# Side-chain swaps in a minibinder against a Streptomyces secreted protein

The target was Secreted Protein, from Streptomyces.

Target sequence: MTRATPGRRARTVAGAFLLAATAALSTASVAVGAPDQRTCHIREGVTHQDTLGNAFTKDLYCENSPGKLYARASFVAPVTGMLNSTTSWFVCWTMGEPHPGGNNVWYYTQGEETVQMPSINAWGTIPANHLWTDQDPYPGLPRCPWW

Starting binder sequence: QEDEEEKFEEELEELFEMGMSEGLKKYDVSPFFKVARKYLKKSKDPKKKSKMFDLFLDPLFKFEKARAAQ

This is the structural model for those sequences.
């Protein structure tokens, strides 16, 4: 079981609407069911499990800059993986080393490739300044269970 | 609870020593994770879990680093 995650499920913005008419009005609705400028939101009911068997039942889906994932929320911890995507999911937050974003919040996710400690399967934390959040820690995302 | 952290560290150290002495080429790290899951699941205190996680990471990192150097 690798890092296959169902976090990429089709985003069905709610919205049962008279859908047949919408094809003709593709420019009519600016933001029906779509986040306006927001690039981050909580997805309830989306599940993940890390290599240690921790289960998560929601995530933060968020635009982000690529970066390193660290085994702990510290720049001196081993780099477990690389987050290469620019829109990613994050399952919990923790407090760690202060980072250039001006806070000490870090987010936990799984990267697309391993770097060190391959058996951890690229799970690690990334400083919050990589996420396009408007508040850290992001409201509604749980704190990581071991920290 | 102090006993649990010491037992955890001791079990991990035994696994590390066993792995280093038996060879690194095809060694399976599953025992490290099995022990870690057992203790982390058992603890209810987040701060103790955090410390146990640190205790888990050190020997795992050293073992995998040694394995990769072969």

All structures and binding changes described here were predicted by computation, and none was observed experimentally.

## The contacts with target Leu52 and Ser119

The first mutant, Phe33→Ile with Arg37→Pro, gave a large loss of predicted affinity against the starting design. On the binder's second helix, Phe33 had rested against target Thr51, Leu52, Ser119 and Ile120, while Arg37 had touched target Leu52 and hydrogen-bonded to the Thr51 backbone. The mutant could not be placed reliably on the target. Proline may have distorted the helix, though losing the aromatic ring could also have mattered.

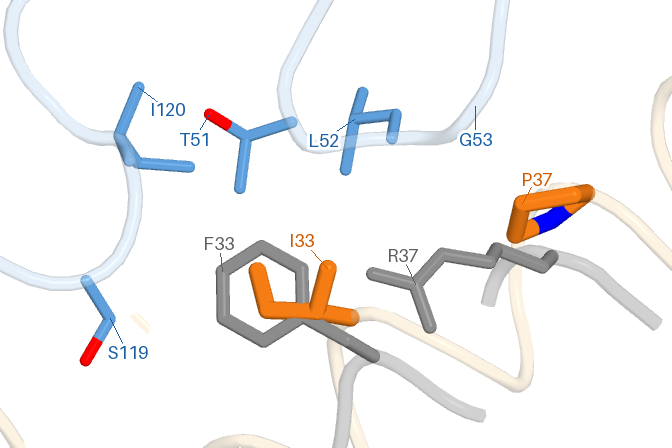
Phe33→Ile and Arg37→Pro near target Thr51, Leu52, Ser119 and Ile120, with old side chains gray, new ones orange and target residues blue. The close-ups each come from a single predicted structure, whose polar contacts are dashed; a bond that most other predictions lack is treated as absent in the text.

What Val29→His with Glu64→Leu did was sharply reduce predicted binding. Binder Val29 had only grazed target Ser119, whereas Glu64, on the third helix, had lain along target Met117, Pro118 and Ser119, hydrogen-bonding to the serine's backbone and side chain. No dependable complex emerged. A leucine side chain cannot form those bonds, making it the likelier cause.

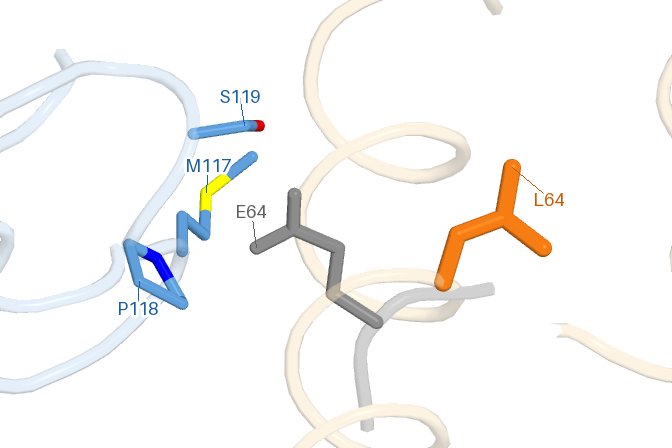
Glu64→Leu, overlaid on the earlier design's pose, beside target Met117, Pro118 and Ser119.

If tested, Phe33→Ile with Arg37→Leu would be expected to come out far behind the running best. Its position on the target was uncertain. Leucine suits a helix, so proline was not needed for a loss at this pair of sites; removing the binder's Phe33 ring, its Arg37 hydrogen bond or both probably sufficed.

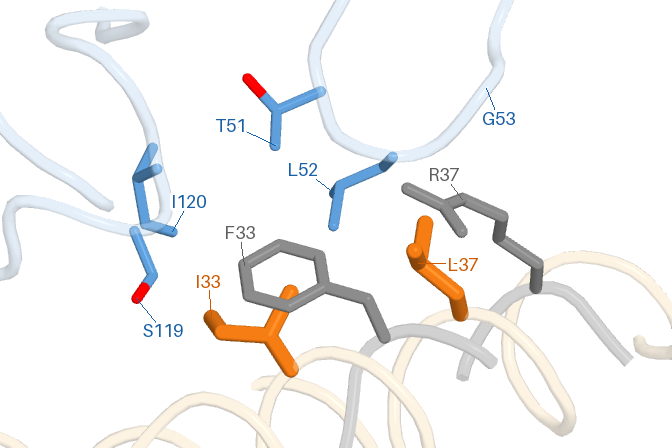
Phe33→Ile and Arg37→Leu near target Thr51, Leu52, Ser119 and Ile120.

For Arg37→Leu with Glu64→Arg, predicted affinity fell steeply, and no binding mode was well defined. The original side chains had hydrogen-bonded to the target backbone at Thr51 and Ser119. Leucine has no polar group, and arginine donates hydrogen bonds where glutamate accepts them, so both attachments may have suffered.

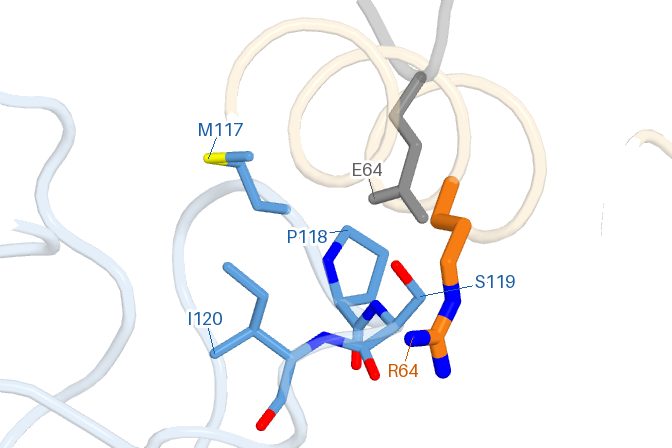
Glu64→Arg, overlaid on the earlier design's pose, beside target Met117 through Ile120.

The mutant combining Asp54→Ile with Glu64→Ile was built from the running best, still the starting design, and was predicted to be much the weaker binder. Binder Asp54 had formed a salt bridge with target Arg72. The new contacts could not be established, but isoleucine side chains could supply neither that bridge nor the hydrogen bonds to target Ser119.

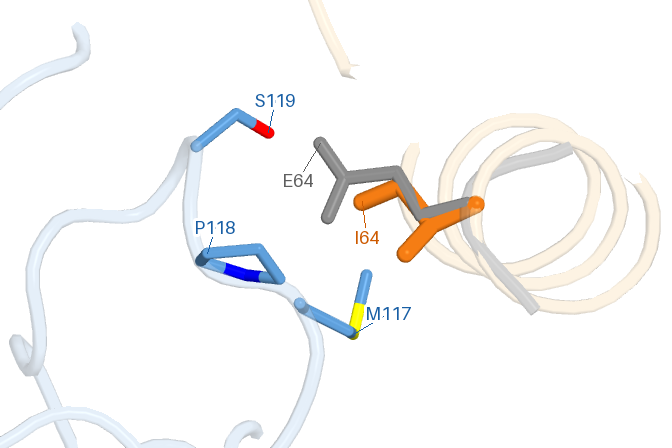
Glu64→Ile, overlaid on the earlier design's pose, beside target Met117, Pro118 and Ser119.

## The contacts near target Trp146 and Pro78

Ser50→Lys with Phe61→Ser gave a loss of predicted affinity. Binder Ser50 had hydrogen-bonded to target Arg72 and the Trp146 backbone, and binder Phe61 had leaned on target Pro78 and Met117. The mutant's placement was unreliable. A long, positive lysine may have fitted poorly beside the target's arginine, and serine offered little to replace the ring's nonpolar surface.

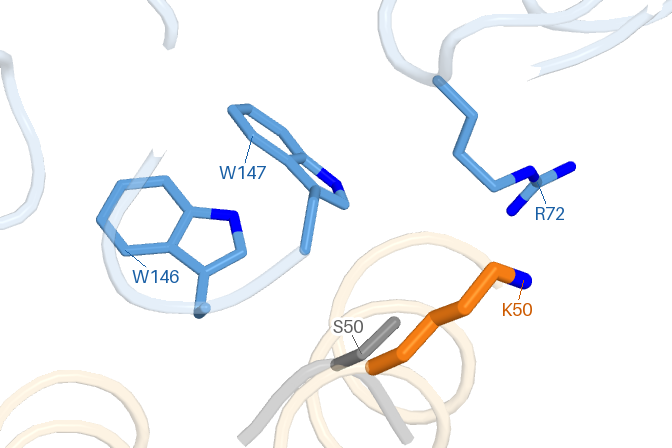
Ser50→Lys near target Arg72, Trp146 and Trp147.

The effect of Leu40→Tyr with Lys49→Leu was to reduce modelled binding greatly. Binder Leu40 had touched target Leu52, and binder Lys49 had lain against target Trp146. Tyrosine added bulk, while leucine removed reach and charge, but without a trustworthy complex the cause remained open.

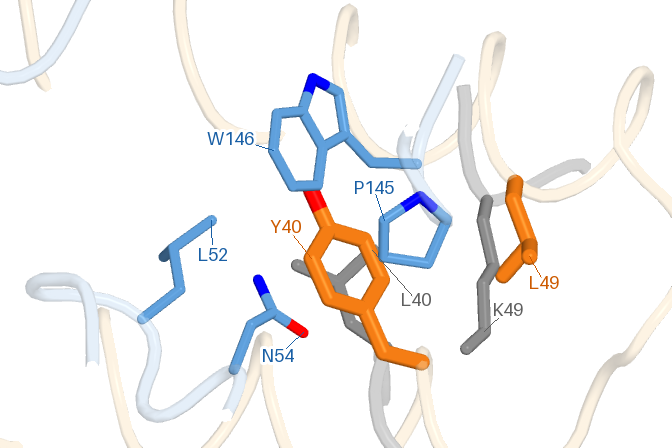
Leu40→Tyr and Lys49→Leu near target Leu52, Asn54, Pro145 and Trp146.

In a test, Pro59→Thr with Phe61→His would be expected to finish ahead of the running best. Binder His61 kept the contacts with target Pro78 and Met117, and position 59 had no stable target contact before or after. Elsewhere, binder Lys49 gained a hydrogen bond to the target's Pro145 backbone, while binder Ser50 lost its backbone-to-backbone bond with target Trp146 and its contact with Trp147. Removing proline may have steadied the third helix, although neither swap was tried alone. Both were carried forward.

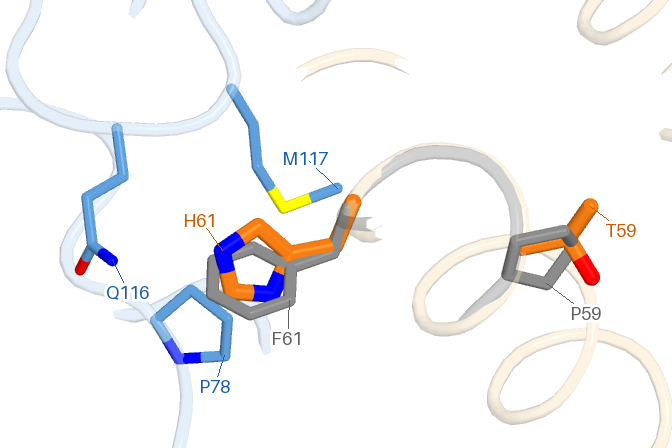
Phe61→His and Pro59→Thr, shown with target Pro78, Gln116 and Met117.

For Phe33→Leu with Phe53→Tyr, computed affinity fell far below that of the new running best. Binder Leu33 reached only target Thr51, giving up Leu52, Ser119 and Ile120. Binder Tyr53 gained a hydrogen bond to the target's Ala71 backbone but lost contact with Arg72, and binder Glu64 lost its hold on target Pro118 and the Ser119 backbone. The thinner packing apparently outweighed the new bond.

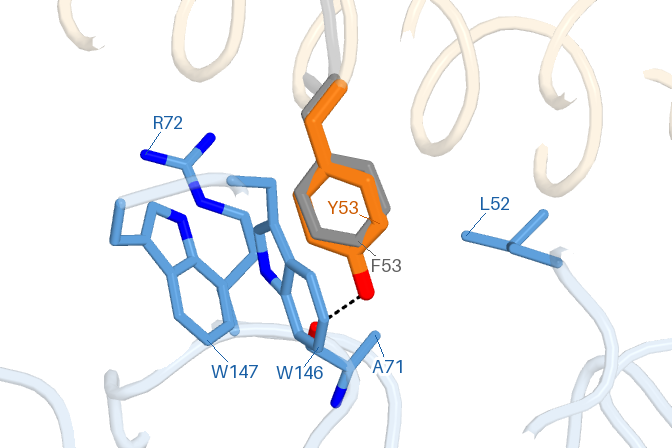
Phe53→Tyr among target Leu52, Ala71, Arg72, Trp146 and Trp147.

The mutant carrying Phe53→His and Leu57→Ile, built from the running best, was predicted to be neither clearly stronger nor weaker. Binder His53 retained target Trp146 but lost Leu52, Arg72 and Trp147. Binder Ile57 kept target Ala71 and exchanged Arg72 for Met117, while binder Asp54 now pressed against target Arg72. Gains and losses may have cancelled, and neither swap was kept.

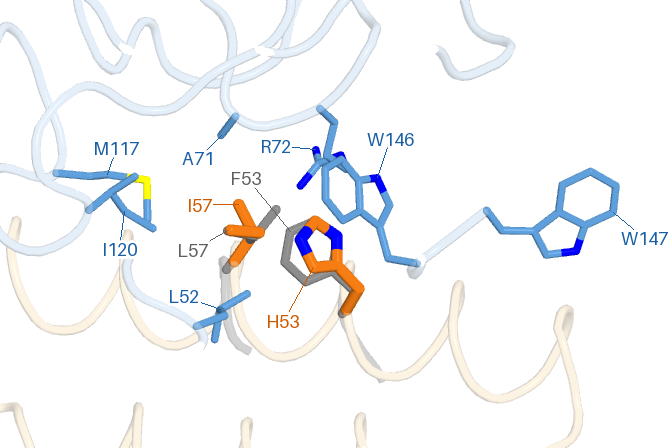
Phe53→His and Leu57→Ile near target Leu52, Ala71, Arg72, Met117 and Trp146.

## The third helix beside target Met117 and Ser119

Leu60→Ile with Glu64→Ile brought a large loss of predicted affinity and left the binding mode unresolved. Binder Leu60 had nestled against target Met117 and Ile120. Isoleucine branches close to the backbone and suits helices less well than leucine, and at position 64 it again removed the group that bonded to target Ser119. Either effect could have contributed.

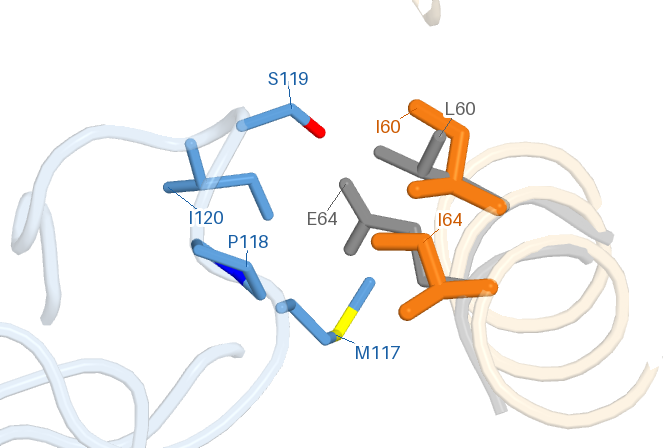
Leu60→Ile and Glu64→Ile, overlaid on the earlier design's pose, beside target Met117 through Ile120.

What Asp54→Thr with Glu64→Arg did was cut predicted binding severely. No reliable complex was found. Threonine, though polar, lacks the charge for a salt bridge with target Arg72. Both mutants that altered binder Asp54 also altered Glu64, however, so the bridge's own worth stayed unknown.

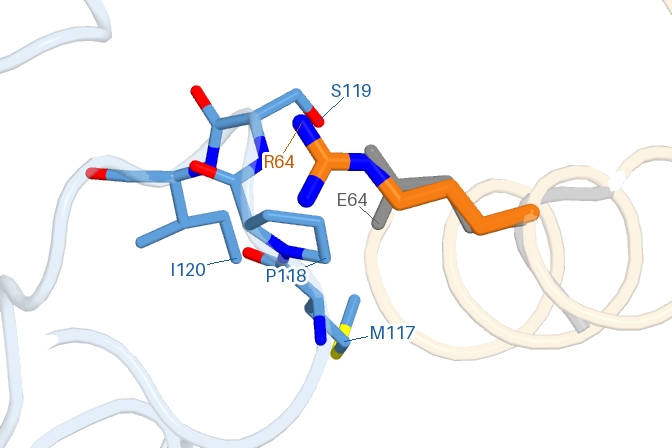
Glu64→Arg, overlaid on the earlier design's pose, near target Met117, Pro118, Ser119 and Ile120.

## The face shared by the second and third helices

If tested, Arg37→Glu with Phe53→Val would be expected to trail the running best by a wide margin. Binder Arg37 had by now been hydrogen-bonding to the backbone of target Leu52; Glu37 touched that residue but lost the bond, plausibly because a carboxylate cannot donate one. The smaller Val53 kept target Arg72 and Trp146 but lost Leu52 and Trp147.

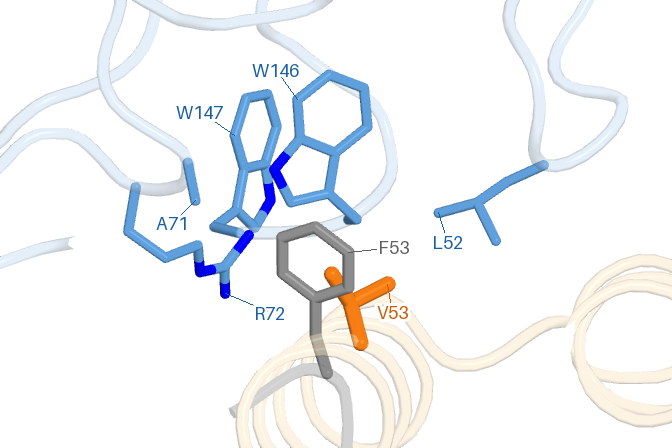
Phe53→Val among target Leu52, Ala71, Arg72, Trp146 and Trp147.

For Arg37→Gln with Ala66→Leu, predicted affinity rose. Binder Gln37 preserved both the packing and the backbone hydrogen bond at target Leu52, suggesting that a donor mattered more here than a positive charge. Binder position 66 made no lasting target contact with either side chain. The contacts did not explain the gain, and both swaps entered the running best.

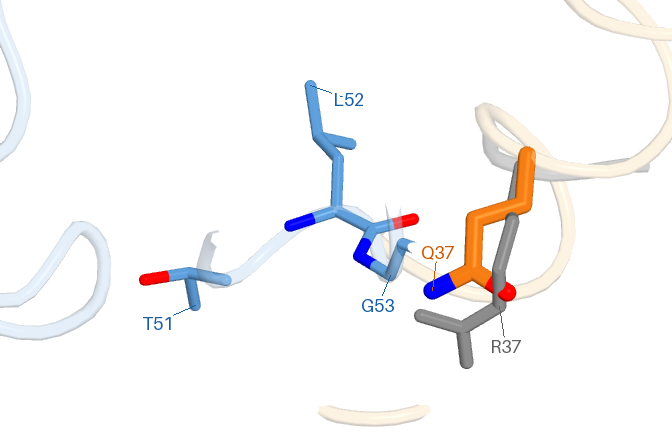
Arg37→Gln beside target Thr51, Leu52 and Gly53.

The mutant with Ala36→Tyr and Leu57→Ile was built from that design and was predicted to be the stronger binder. Binder Tyr36 only brushed target Leu52 and Trp146, while Ile57 added target Met117 to its contacts with Ala71 and Arg72. Binder Gln37 gained packing against target Gly53 and a hydrogen bond to Asn54, and binder Leu40 met target Pro145, although the binder's Phe33 and Phe53 each lost some packing. Ile57 had earlier given parity alongside His53, so the benefit may have depended on the combination. Both swaps were retained.

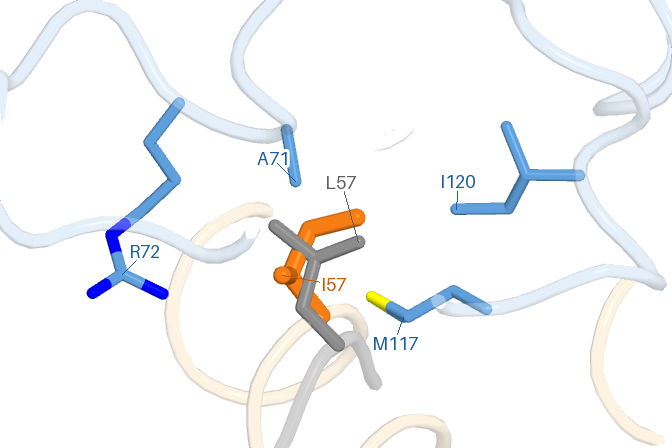
Leu57→Ile near target Ala71, Arg72, Met117 and Ile120.

Gln37→Arg with Leu60→Pro produced a large loss of predicted affinity, with no credible placement on the target. Arginine had been tolerated at binder position 37 before, so proline was the likelier cause. It could have bent the third helix and removed the leucine's packing against target Met117 and Ile120.

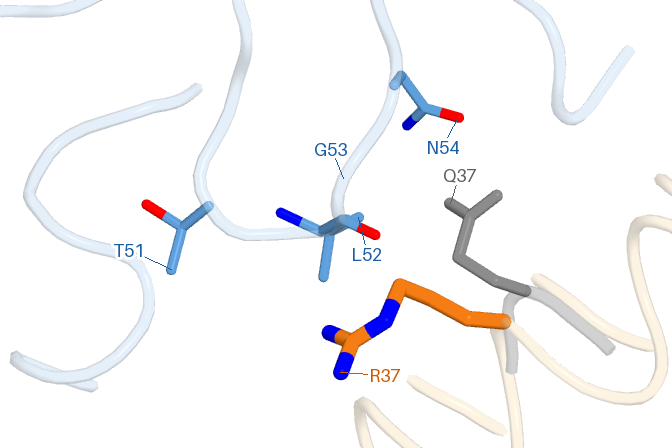
Gln37→Arg beside target Thr51, Leu52, Gly53 and Asn54.

The effect of Asp3→Glu with Leu40→Met was to leave modelled binding about as it was. Binder position 3, in the first helix, had no persistent target contact. Binder Met40 touched target Trp146 in place of Pro145, and new packing appeared elsewhere against target Leu52 and Trp147. Perhaps offsetting this, binder Gln37 lost its bond to target Asn54, and binder Lys49 left target Trp146. The running best was unchanged.

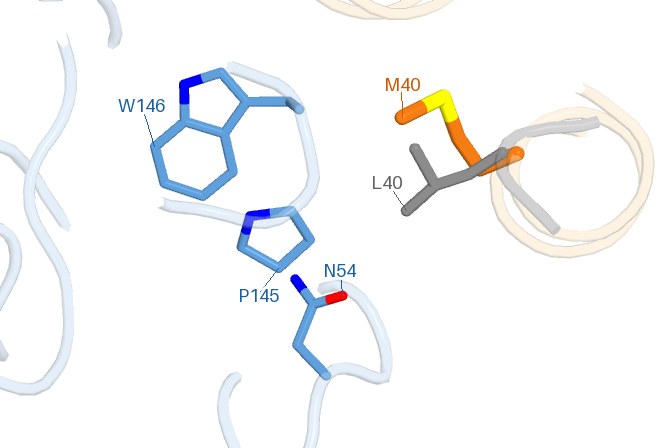
Leu40→Met near target Asn54, Pro145 and Trp146.

In a test, Phe33→Ser with His61→Trp would be expected to fall behind the running best. Binder Ser33 kept target Leu52 but lost Thr51 and Ser119, while the larger Trp61 reached nothing beyond target Pro78 and Met117. The binder's Gln37, Ile57 and Glu64 also shed packing, suggesting a looser fit across the interface. Neither swap was kept.

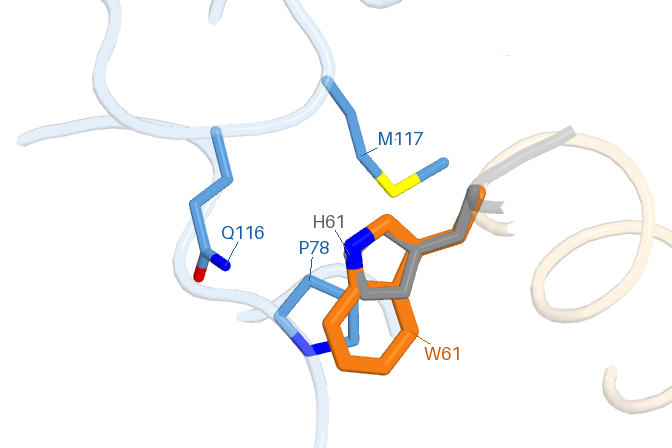
His61→Trp beside target Pro78, Gln116 and Met117.

## The interface as a whole

The best design carried Ala36→Tyr, Arg37→Gln, Leu57→Ile, Pro59→Thr, Phe61→His and Ala66→Leu. It was predicted to bind far better than the start, and its interface was modelled with confidence.

Final binder sequence: QEDEEEKFEEELEELFEMGMSEGLKKYDVSPFFKVYQKYLKKSKDPKKKSKMFDLFIDTLHKFEKLRAAQ

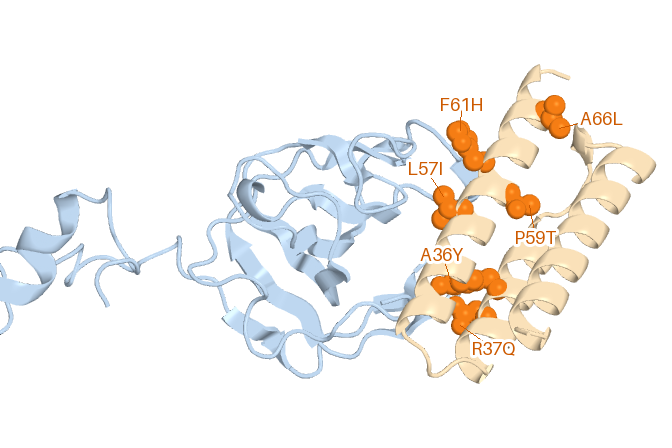
The final complex, with the target pale blue, the binder pale orange and side chains that differ from the start as orange spheres.

Because swaps always came in pairs, preferences at single positions remained inferences. On the binder's second helix, the predictions favored phenylalanine at 33, spanning target Thr51, Leu52 and Ser119, and a hydrogen-bond donor such as glutamine at 37, facing the target's Leu52 backbone.

On the third helix, the favored design held Lys49, a small polar Ser50 and an aromatic Phe53 against target Trp146, with acidic Asp54 and Asp58 bridging to target Arg72. The binder's nonpolar Phe56 covered target Leu52, its Ile57 and Leu60 met target Met117, and a modest ring at 61 lay on target Pro78. Binder Glu64 supplied the hydrogen bonding to target Ser119.

The predictions disfavored every mutant that replaced binder Phe33 or Glu64, removed the side-chain donor at 37, or introduced proline into either contacting helix.